# Side-chain edits in a minibinder against a bacterial HIT domain-containing protein

The target was a bacterial HIT domain-containing protein.

Target sequence: MSFLLHPRLDADTVVLGELPLCRVLLSLDGRYPWVVLVPRREGIREIHELSTEDRAVLVEECAAISQAMQTTLSADKMNVAALGNMVPQLHVHVVARYEGDDAWPGAIWGAHPPLSYLGEQRAARIAQLRAAFGDIVAFEPGAERPE

Starting binder sequence: GRRAREEELYRLFHELVERAEDIIDRHGDSDELRRVLRDAERAFRGEPDYLISFVARLMRAAERSGSEDRVISLLEENPDLWRAHQELGRPSYI

Backbone model:
């Protein structure tokens, strides 16, 4: 019963680490600081399919990640959304937003084509976020090879 | 049902990706990789998102191992994988 990411999530992200419930991913779209949380529960597509206990843990993990991101990135706002029409495996986007970012004040989904990180920029963002999340109790950083 | 089929596809995807990445990372034989590519094309027939995701993972492995030209040549031998390669976003792979 190992947990497996949907192929699209697997292909579009790199792993930052693990929380007790969620795998913590960084989107490869470098246009925004964009983290994705995936509850490690096989077969779950909707929030209401999680147990009451897991739903509470999911909210706490989203809040912890959101707070760490806002603090370290000096974001003007955080956007948190679960959108599963194309990738049905339950996942939650946590995105740092700035007045003047490419989509402000609109939602990022569908606003612009992806913008790749340059190699050094991606590694720097990974290190920055892992350090920020290291203050979250029970965060375990992922392997340090993907930079 | 639908969920059972999805779980089977997830399992096949991760198995085939791991095999292909291992071959690419260790600069393994082209015939080994060809067999994995043929298996992937067969397994994901009619599943373009799986094909695109499979190719995206392979190209990242090829980039980190410096074997992009070789992997691209092998993808060209497989029509559906080649189409998936052509559908990848350019900024993601510069």
């Amino acid at each position: 019963m190992s947990f497996l990411l949907h192929p699209r999530l697997d292909a579009d992200t790199v792993v930052l680490g693990e929380l007790p419930l969620c795998r913590v991913l960084l989107s490869l779209d470098g246009r925004y600081p964009w983290v994705v949380l995936v509850p490690r529960r096989e077969g779950i597509r909707e929030i209401h399919e999680l147990s009451t206990e897991d739903r509470a843990v999911l909210v706490e993990e989203c809040a912890a990640i959101s707070q760490a991101m806002q603090t370290t990135l000096s974001a003007d706002k955080m956007n948190v959304a679960a959108l599963g029409n194309m990738v049905p495996q339950l996942h939650v986007h946590v995105v740092a937003r700035y007045e003047g970012d490419d989509a402000w004040p609109g939602a990022i989904w569908g606003a612009h084509p992806p913008l790749s990180y340059l190699g050094e920029q991606r590694a720097a963002r990974i290190a920055q976020l892992r350090a920020a999340f290291g203050d979250i109790v029970a965060f375990e950083p992922g392997a340090e090879r993907p930079e | 049902g639908r969920r059972a089929r999805e779980e089977e596809l997830y399992r096949l995807f991760h198995e085939l990706v791991e095999r292909a990445e291992d071959i690419i990372d260790r600069h393994g034989d082209s015939d080994e990789l060809r067999r994995v590519l043929r298996d992937a094309e067969r397994a994901f027939r009619g599943e373009p998102d799986y094909l695109i995701s499979f190719v995206a993972r392979l190209m990242r492995a090829a980039e980190r191992s410096g074997s992009e030209d070789r992997v691209i040549s092998l993808l060209e031998e497989n029509p559906d994988l080649w189409r998936a390669h052509q559908e990848l976003g350019r900024p993601s792979y510069i």

Every structure and binding outcome described here was computed, and none was measured.

## Round 1: R3→T/Y93→L

Relative to the starting design, R3→T/Y93→L weakened the predicted interaction. Binder R3, in helix 1, had formed a salt bridge with target E49 while lying near the like-charged target R45. Binder Y93, in the C-terminal tail, had no stable contact. The variant could not be placed reliably on the target, so the lost salt bridge was only a possible cause, and neither edit could be blamed alone. The start remained the working design.

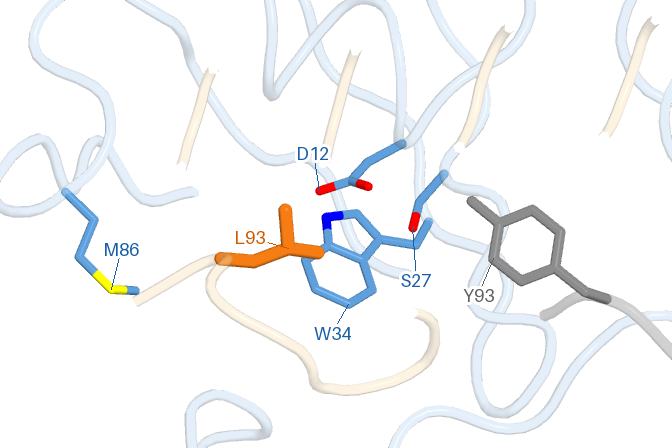
Y93→L, with the variant laid onto the earlier pose, showing the old side chain in gray, the new one in orange, and target D12, S27, W34 and M86 in blue. Dashes in these pictures mark polar contacts in a single prediction; the discussion ignores those that don't recur across predictions.

## Round 2: E7→R/I94→D

The modelled interaction with the target benefited from E7→R/I94→D. In helix 1, binder E7 had faced another negative charge, target E42. Arginine turned that pairing into a salt bridge and also touched target M1.

At the binder's C-terminus, I94 had lacked a steady partner. Aspartate settled against target L83, G84 and M86, hydrogen-bonded to the backbone of the target's N85–V87 loop, and used its own backbone to bond with target H91 and H93. Nearby, binder P91 gained contacts with target G110 and H112. Both the charge reversal and the anchored tail plausibly helped, though their shares could not be separated. Both edits entered the working design.

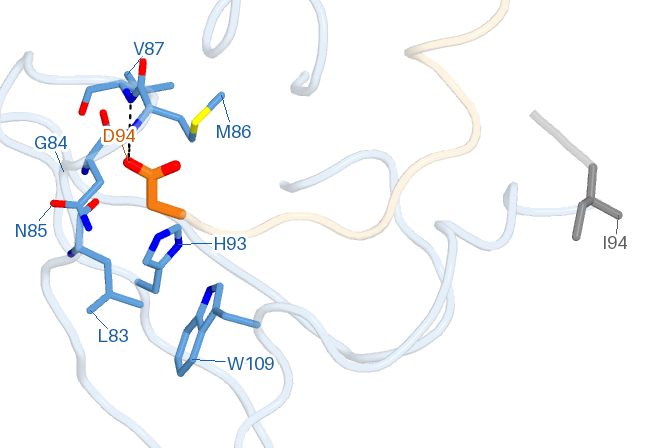
I94→D, with the old binder laid onto the new pose, beside target L83–V87, H93 and W109.

## Round 3: N78→F

N78→F was predicted to improve binding greatly. Position 78 lay in a binder loop, and neither residue made lasting contact with the target, so the contacts did not explain the gain. Phenylalanine may have stabilized the binder's own fold, but that is conjecture. The edit was carried forward.

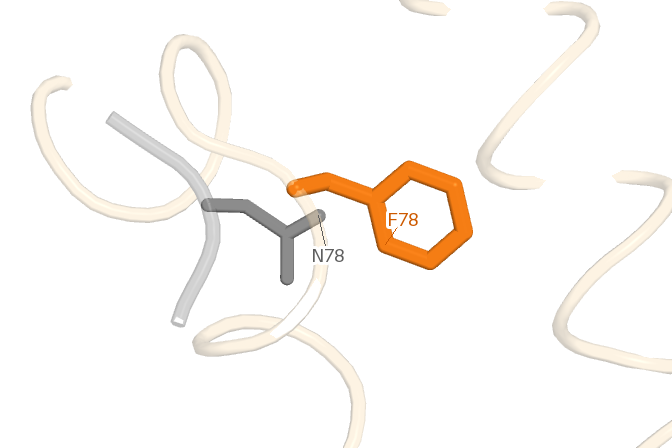
N78→F, with no target residue close enough to be drawn.

## Round 4: H14→F

Compared with the working design, H14→F made the predicted interaction much weaker. Binder H14, in helix 1, had rested against target L4 and D10 and hydrogen-bonded to the backbone of target L5. The variant had no dependable placement. Phenylalanine keeps a flat ring but lacks histidine's hydrogen-bonding nitrogens, which suggested that a ring alone was insufficient here. The edit was dropped.

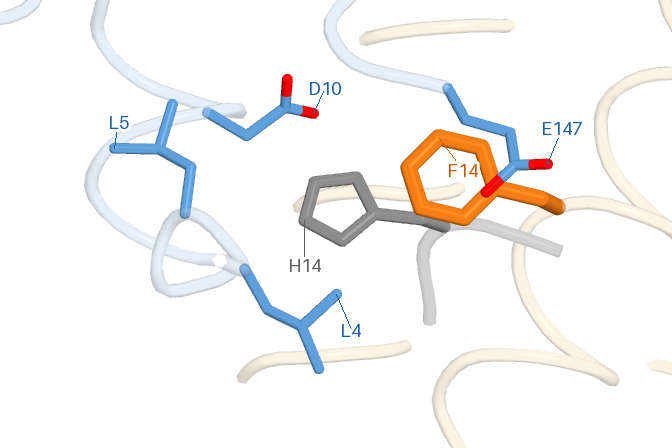
H14→F beside target L4, L5, D10 and E147.

## Round 5: H14→E

The computed interaction between the target and the H14→E variant suffered badly. Glutamate lost histidine's packing and its bond to the target L5 backbone, and it put a negative charge beside target D10. Elsewhere, the salt bridge from binder E6 to target R45 disappeared, and a few new contacts did not compensate. Together with round 4, this suggested that the site suited histidine's combination of a compact ring and a hydrogen-bond donor. H14 stayed.

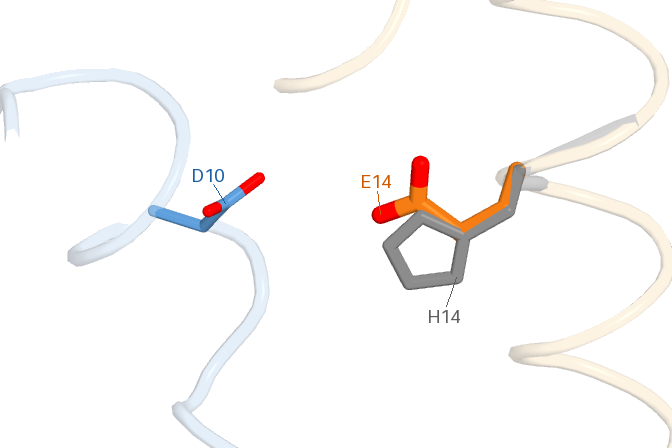
H14→E, with the old binder laid onto the new pose, beside target D10.

## Round 6: F13→I

F13→I was expected to impair binding severely. From helix 1, binder F13 had lain against P7 and D10 in a short target helix. Isoleucine held neither contact, and the binder shifted, losing the E6 salt bridge to target R45 and the Y10 contact with target H6 while picking up others. Both side chains are hydrophobic, so the likely difference was the reach and flat face of the ring. F13 was retained.

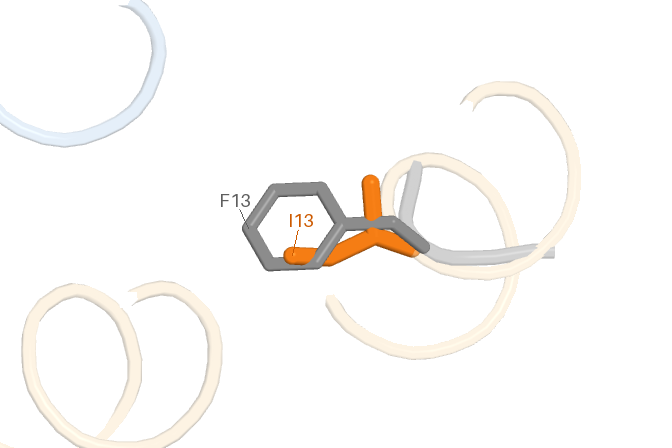
F13→I, with the old binder laid onto the new pose and no target residue near enough to be drawn.

## Round 7: R57→E/R90→E

Against the working design, R57→E/R90→E left the modelled interaction far weaker. Binder R57, in helix 3, had lain along target D10 and A11 and formed a salt bridge with D10, although target R145 was also near. Binder R90, in the tail, had sat close to the like-charged target R8.

No trustworthy arrangement emerged for the variant. Glutamate at 57 would be expected to repel target D10, perhaps outweighing any relief at 90, but neither edit was tested alone. Both were discarded.

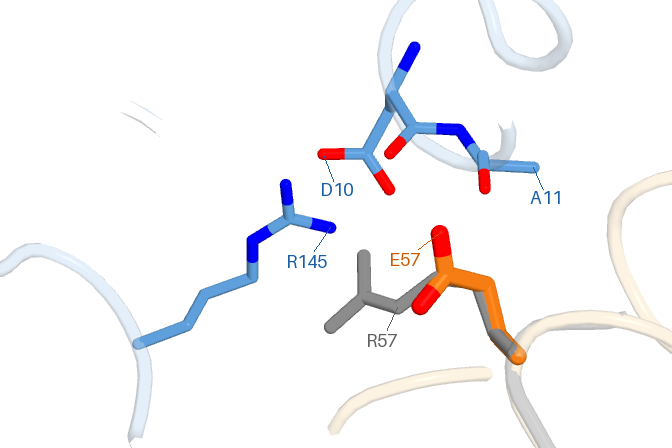
R57→E, with the variant laid onto the earlier pose, beside target D10, A11 and R145.

## Round 8: H14→F/D94→I

The predicted interaction suffered heavily with H14→F/D94→I. The pair removed the histidine that bonded to the target L5 backbone and the aspartate that held the target's N85–V87 loop, and the binder's position became uncertain. Because H14→F had already caused a large loss by itself, this round said little about the separate cost of restoring isoleucine at 94. The working design was unchanged.

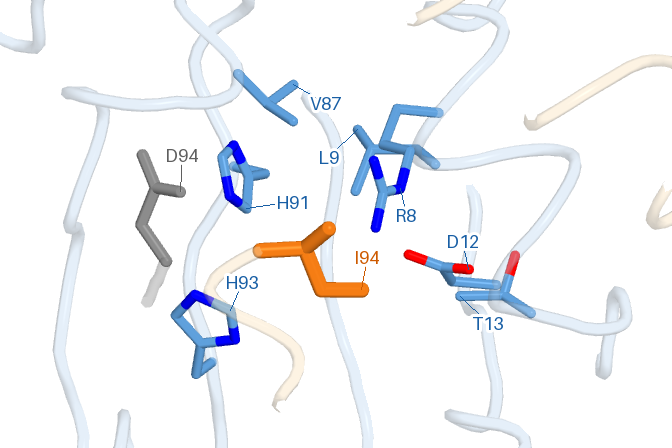
D94→I beside target R8, L9, D12, T13, V87, H91 and H93.

## Round 9: S53→Q

By the prediction, S53→Q impaired binding sharply. Binder S53, in helix 3, had fitted against target P7, as had binder Y10, F13 and Y50. The variant could not be positioned with confidence. A reasonable reading was that the longer glutamine had too little room in this cluster, where a small residue let the two surfaces approach closely. Serine was kept.

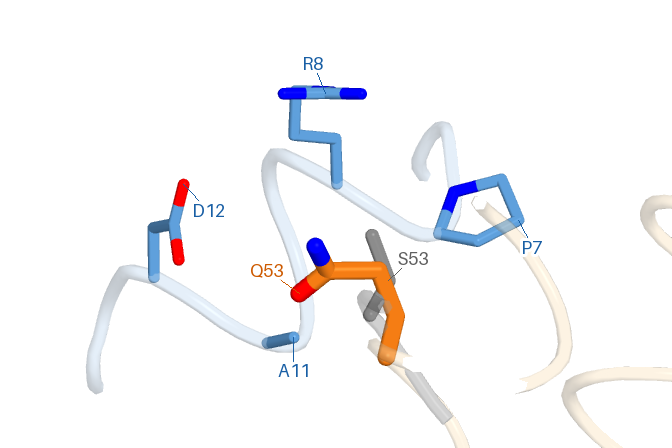
S53→Q beside target P7, R8, A11 and D12.

## Round 10: R3→T

Relative to the working design, R3→T greatly weakened the computed interaction. In this background, binder R3 had hydrogen-bonded to the backbone of target G43, in a loop. Threonine touched target E42 instead and made no such bond, probably because it was too short. This isolated one of the edits from round 1 and showed that it could do harm alone, although the surrounding design had changed since then. R3 stayed.

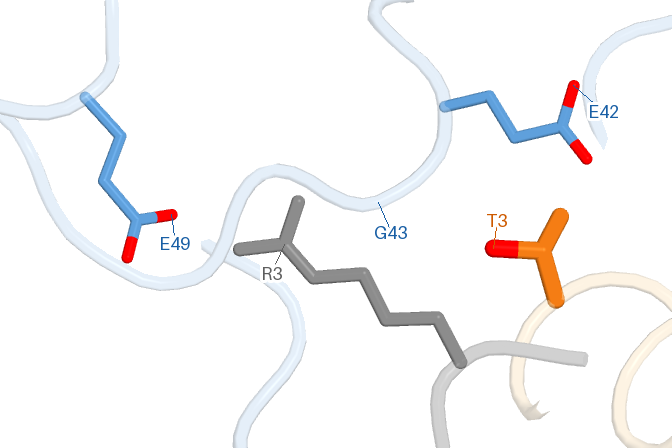
R3→T beside target E42, G43 and E49.

## Round 11: D49→L/P91→A

The modelled interaction between the target and the D49→L/P91→A variant suffered greatly. Binder D49, in helix 3, had only grazed target R8 and M86, and leucine made fuller contact with target H6 and R8. In the tail, however, P91 had nestled against target G110, H112 and P113, whereas alanine merely brushed target P114.

The binder shifted, and its S92 and Y93 both lost contact with target G110. Proline's rigid ring may have shaped the tail to fit that loop, but the leucine could also have driven the shift. Neither edit was kept.

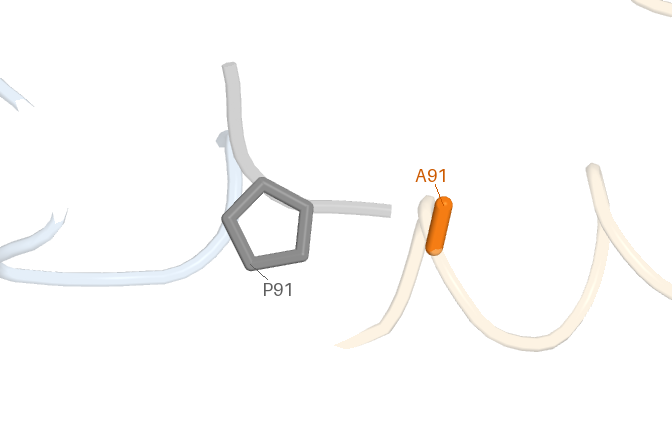
P91→A, with the old binder laid onto the new pose and no target residue within drawing range.

## Round 12: R60→W

R60→W was predicted to impair binding by a wide margin. Binder R60, in helix 3, had hydrogen-bonded to the backbone of target A11 and leaned on target L28. The tryptophan variant gave no reliable complex to inspect. Arginine carries hydrogen-bond donors at the end of a flexible chain, and a bulky, rigid indole probably could not reach both partners in the same way. The edit was set aside.

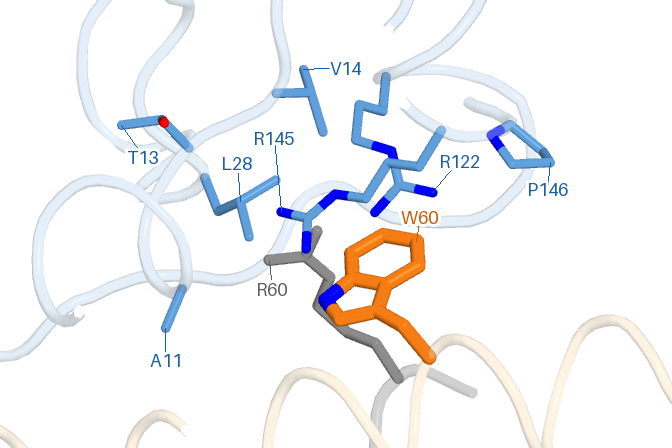
R60→W among target residues including A11, T13, V14 and L28.

## Round 13: Y10→H

Compared with the working design, Y10→H made the expected interaction far weaker. Binder Y10, in helix 1, had spanned target L4, H6 and P7, where the target's N-terminal loop enters a helix. With histidine there, the binder's placement was unresolved. The smaller, more polar ring probably covered this patch less well. Tyrosine remained.

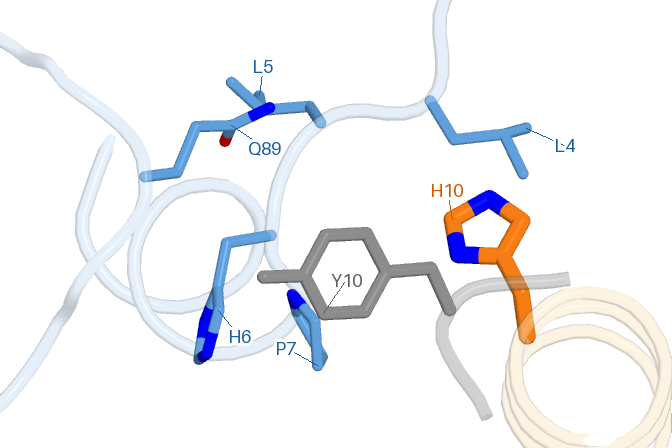
Y10→H beside target L4, L5, H6, P7 and Q89.

## Round 14: Y10→R

With Y10→R, the predicted interaction suffered severely. The same contacts with target L4, H6 and P7 were at stake, and again no convincing placement was found. Arginine has ample length, but it is flexible and charged. The two substitutions together suggested that this patch preferred a broad, neutral aromatic side chain. The working design kept Y10.

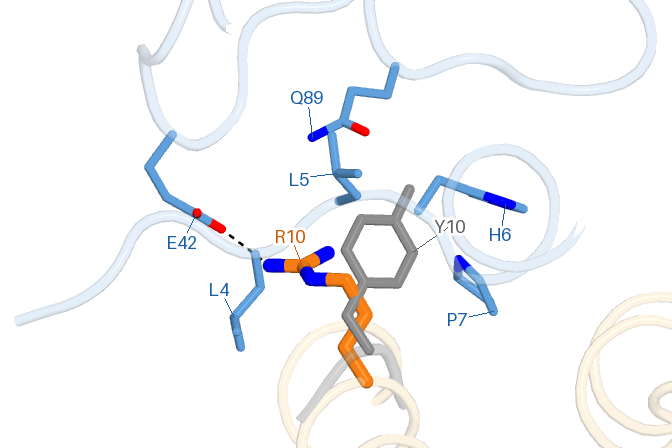
Y10→R beside target L4–P7, E42 and Q89.

## Round 15: Y50→R

Y50→R was computed to impair binding greatly. Binder Y50, in helix 3, had pressed against target P7, and the variant's position on the target could not be established. Aromatic rings often pair well with proline, so arginine plausibly removed a good packing surface while introducing a poorly accommodated charge. The edit was not adopted.

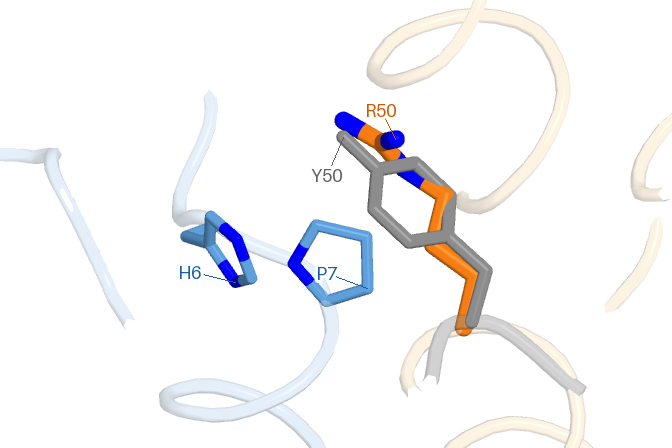
Y50→R, with the variant laid onto the earlier pose, beside target H6 and P7.

## Round 16: R7→E/G89→W

Relative to the working design, R7→E/G89→W made the modelled interaction much weaker. Binder R7 had touched target M1 and formed a salt bridge with target E42, and glutamate restored the original pairing of negative charges. In the tail, G89 had skimmed target P113 and P114, and tryptophan made similarly faint contact with those residues and target S116.

The charge reversal offered the clearer explanation and agreed with round 2. Position 7 was not changed alone in either round, however, and losing glycine's flexibility might also have mattered. Both edits were dropped.

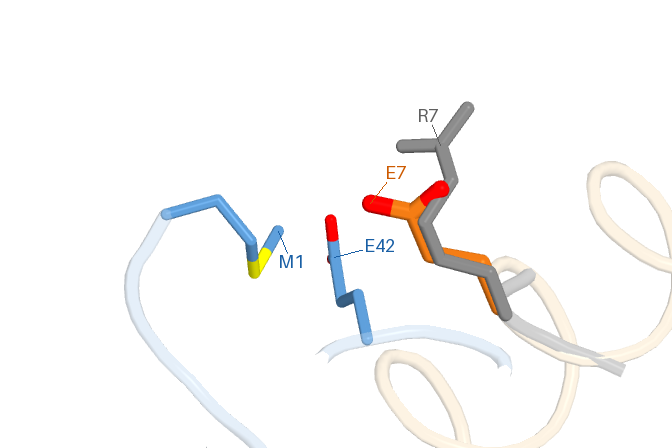
R7→E beside target M1 and E42.

## Round 17: D94→Y

The predicted interaction between the target and the D94→Y variant benefited from the edit. Aspartate had engaged the target's L83–V87 loop along with target H91 and H93. Tyrosine held the backbone of target N85, M86 and V87 through its own backbone, while its side chain lay among target R8, L9, D12, W34 and H93 and hydrogen-bonded to D12. The gain probably came from filling this partly hydrophobic site with a polar-tipped ring while keeping the tail attached to the loop. Y94 joined the working design.

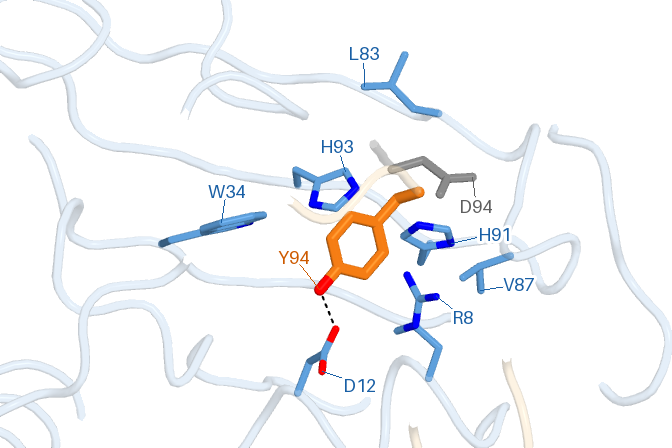
D94→Y beside target R8, D12, W34, L83, V87, H91 and H93.

## Round 18: Y94→T

Y94→T was expected to impair binding. Threonine kept no steady contact with the target, losing even the backbone hydrogen bonds. Binder S92 gained a hydrogen bond to target D12, but binder P91 lost contact with target P113. The side chain at 94 thus seemed to determine whether the end of the tail could dock. Aspartate and tyrosine had docked in different ways, whereas the β-branched isoleucine and threonine had not. Y94 was retained.

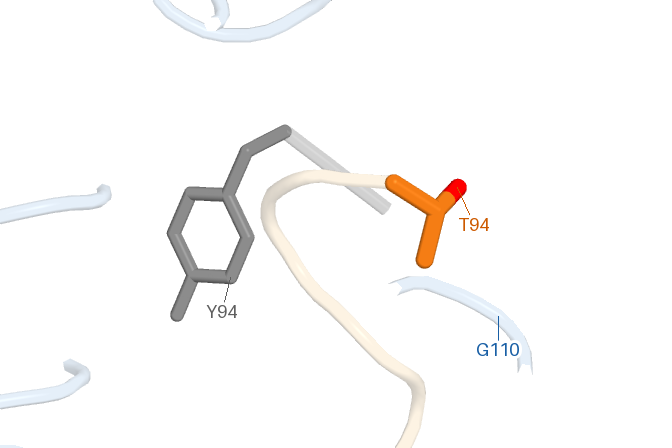
Y94→T, with the old binder laid onto the new pose, beside target G110.

## The resulting design

The best design in the series came from round 17 and carried E7→R/N78→F/I94→Y relative to the start. Its predicted binding was far better than that of the starting design, and its interface was modelled with confidence.

Final binder sequence: GRRARERELYRLFHELVERAEDIIDRHGDSDELRRVLRDAERAFRGEPDYLISFVARLMRAAERSGSEDRVISLLEEFPDLWRAHQELGRPSYY

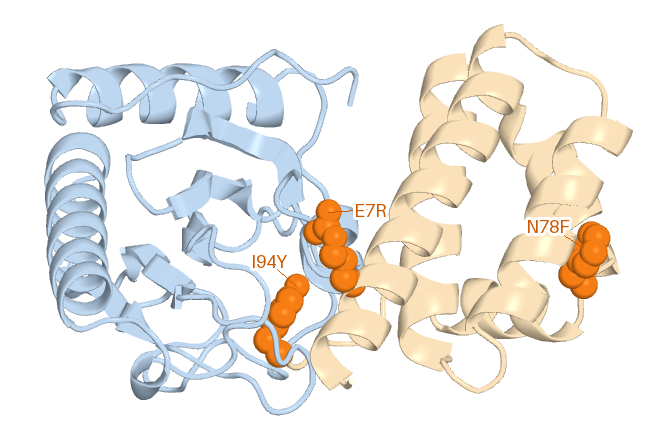
The whole final complex, with the target in pale blue, the binder in pale orange, and the side chains that differ from the start as orange spheres.

## What this target wants from a binder

The predictions favor a close fit around the target's L4–A11 stretch, especially P7. On the binder, that means aromatic rings at Y10, F13 and Y50, a small side chain at S53, and histidine at 14 to bond with the target L5 backbone. Every replacement tried at these positions brought a large predicted loss.

Around that core, the predictions favor arginine at binder positions 3 and 60, where it could reach the target backbone, although R3 had no steady contact in the final model. Paired edits also support arginine at 7 and 57, opposite target E42 and D10. Acidic side chains facing those two target residues are best avoided, as are tryptophan at 60 and added bulk at 53.

In the binder's tail, the predictions favor tyrosine at 94, with its ring near target W34 and a hydrogen bond to target D12, over aspartate or threonine. Proline at 91 appears worth keeping against the target's G110–P113 loop, though it was never tested alone. Phenylalanine at binder position 78 is strongly favored over asparagine, for reasons the interface contacts do not reveal.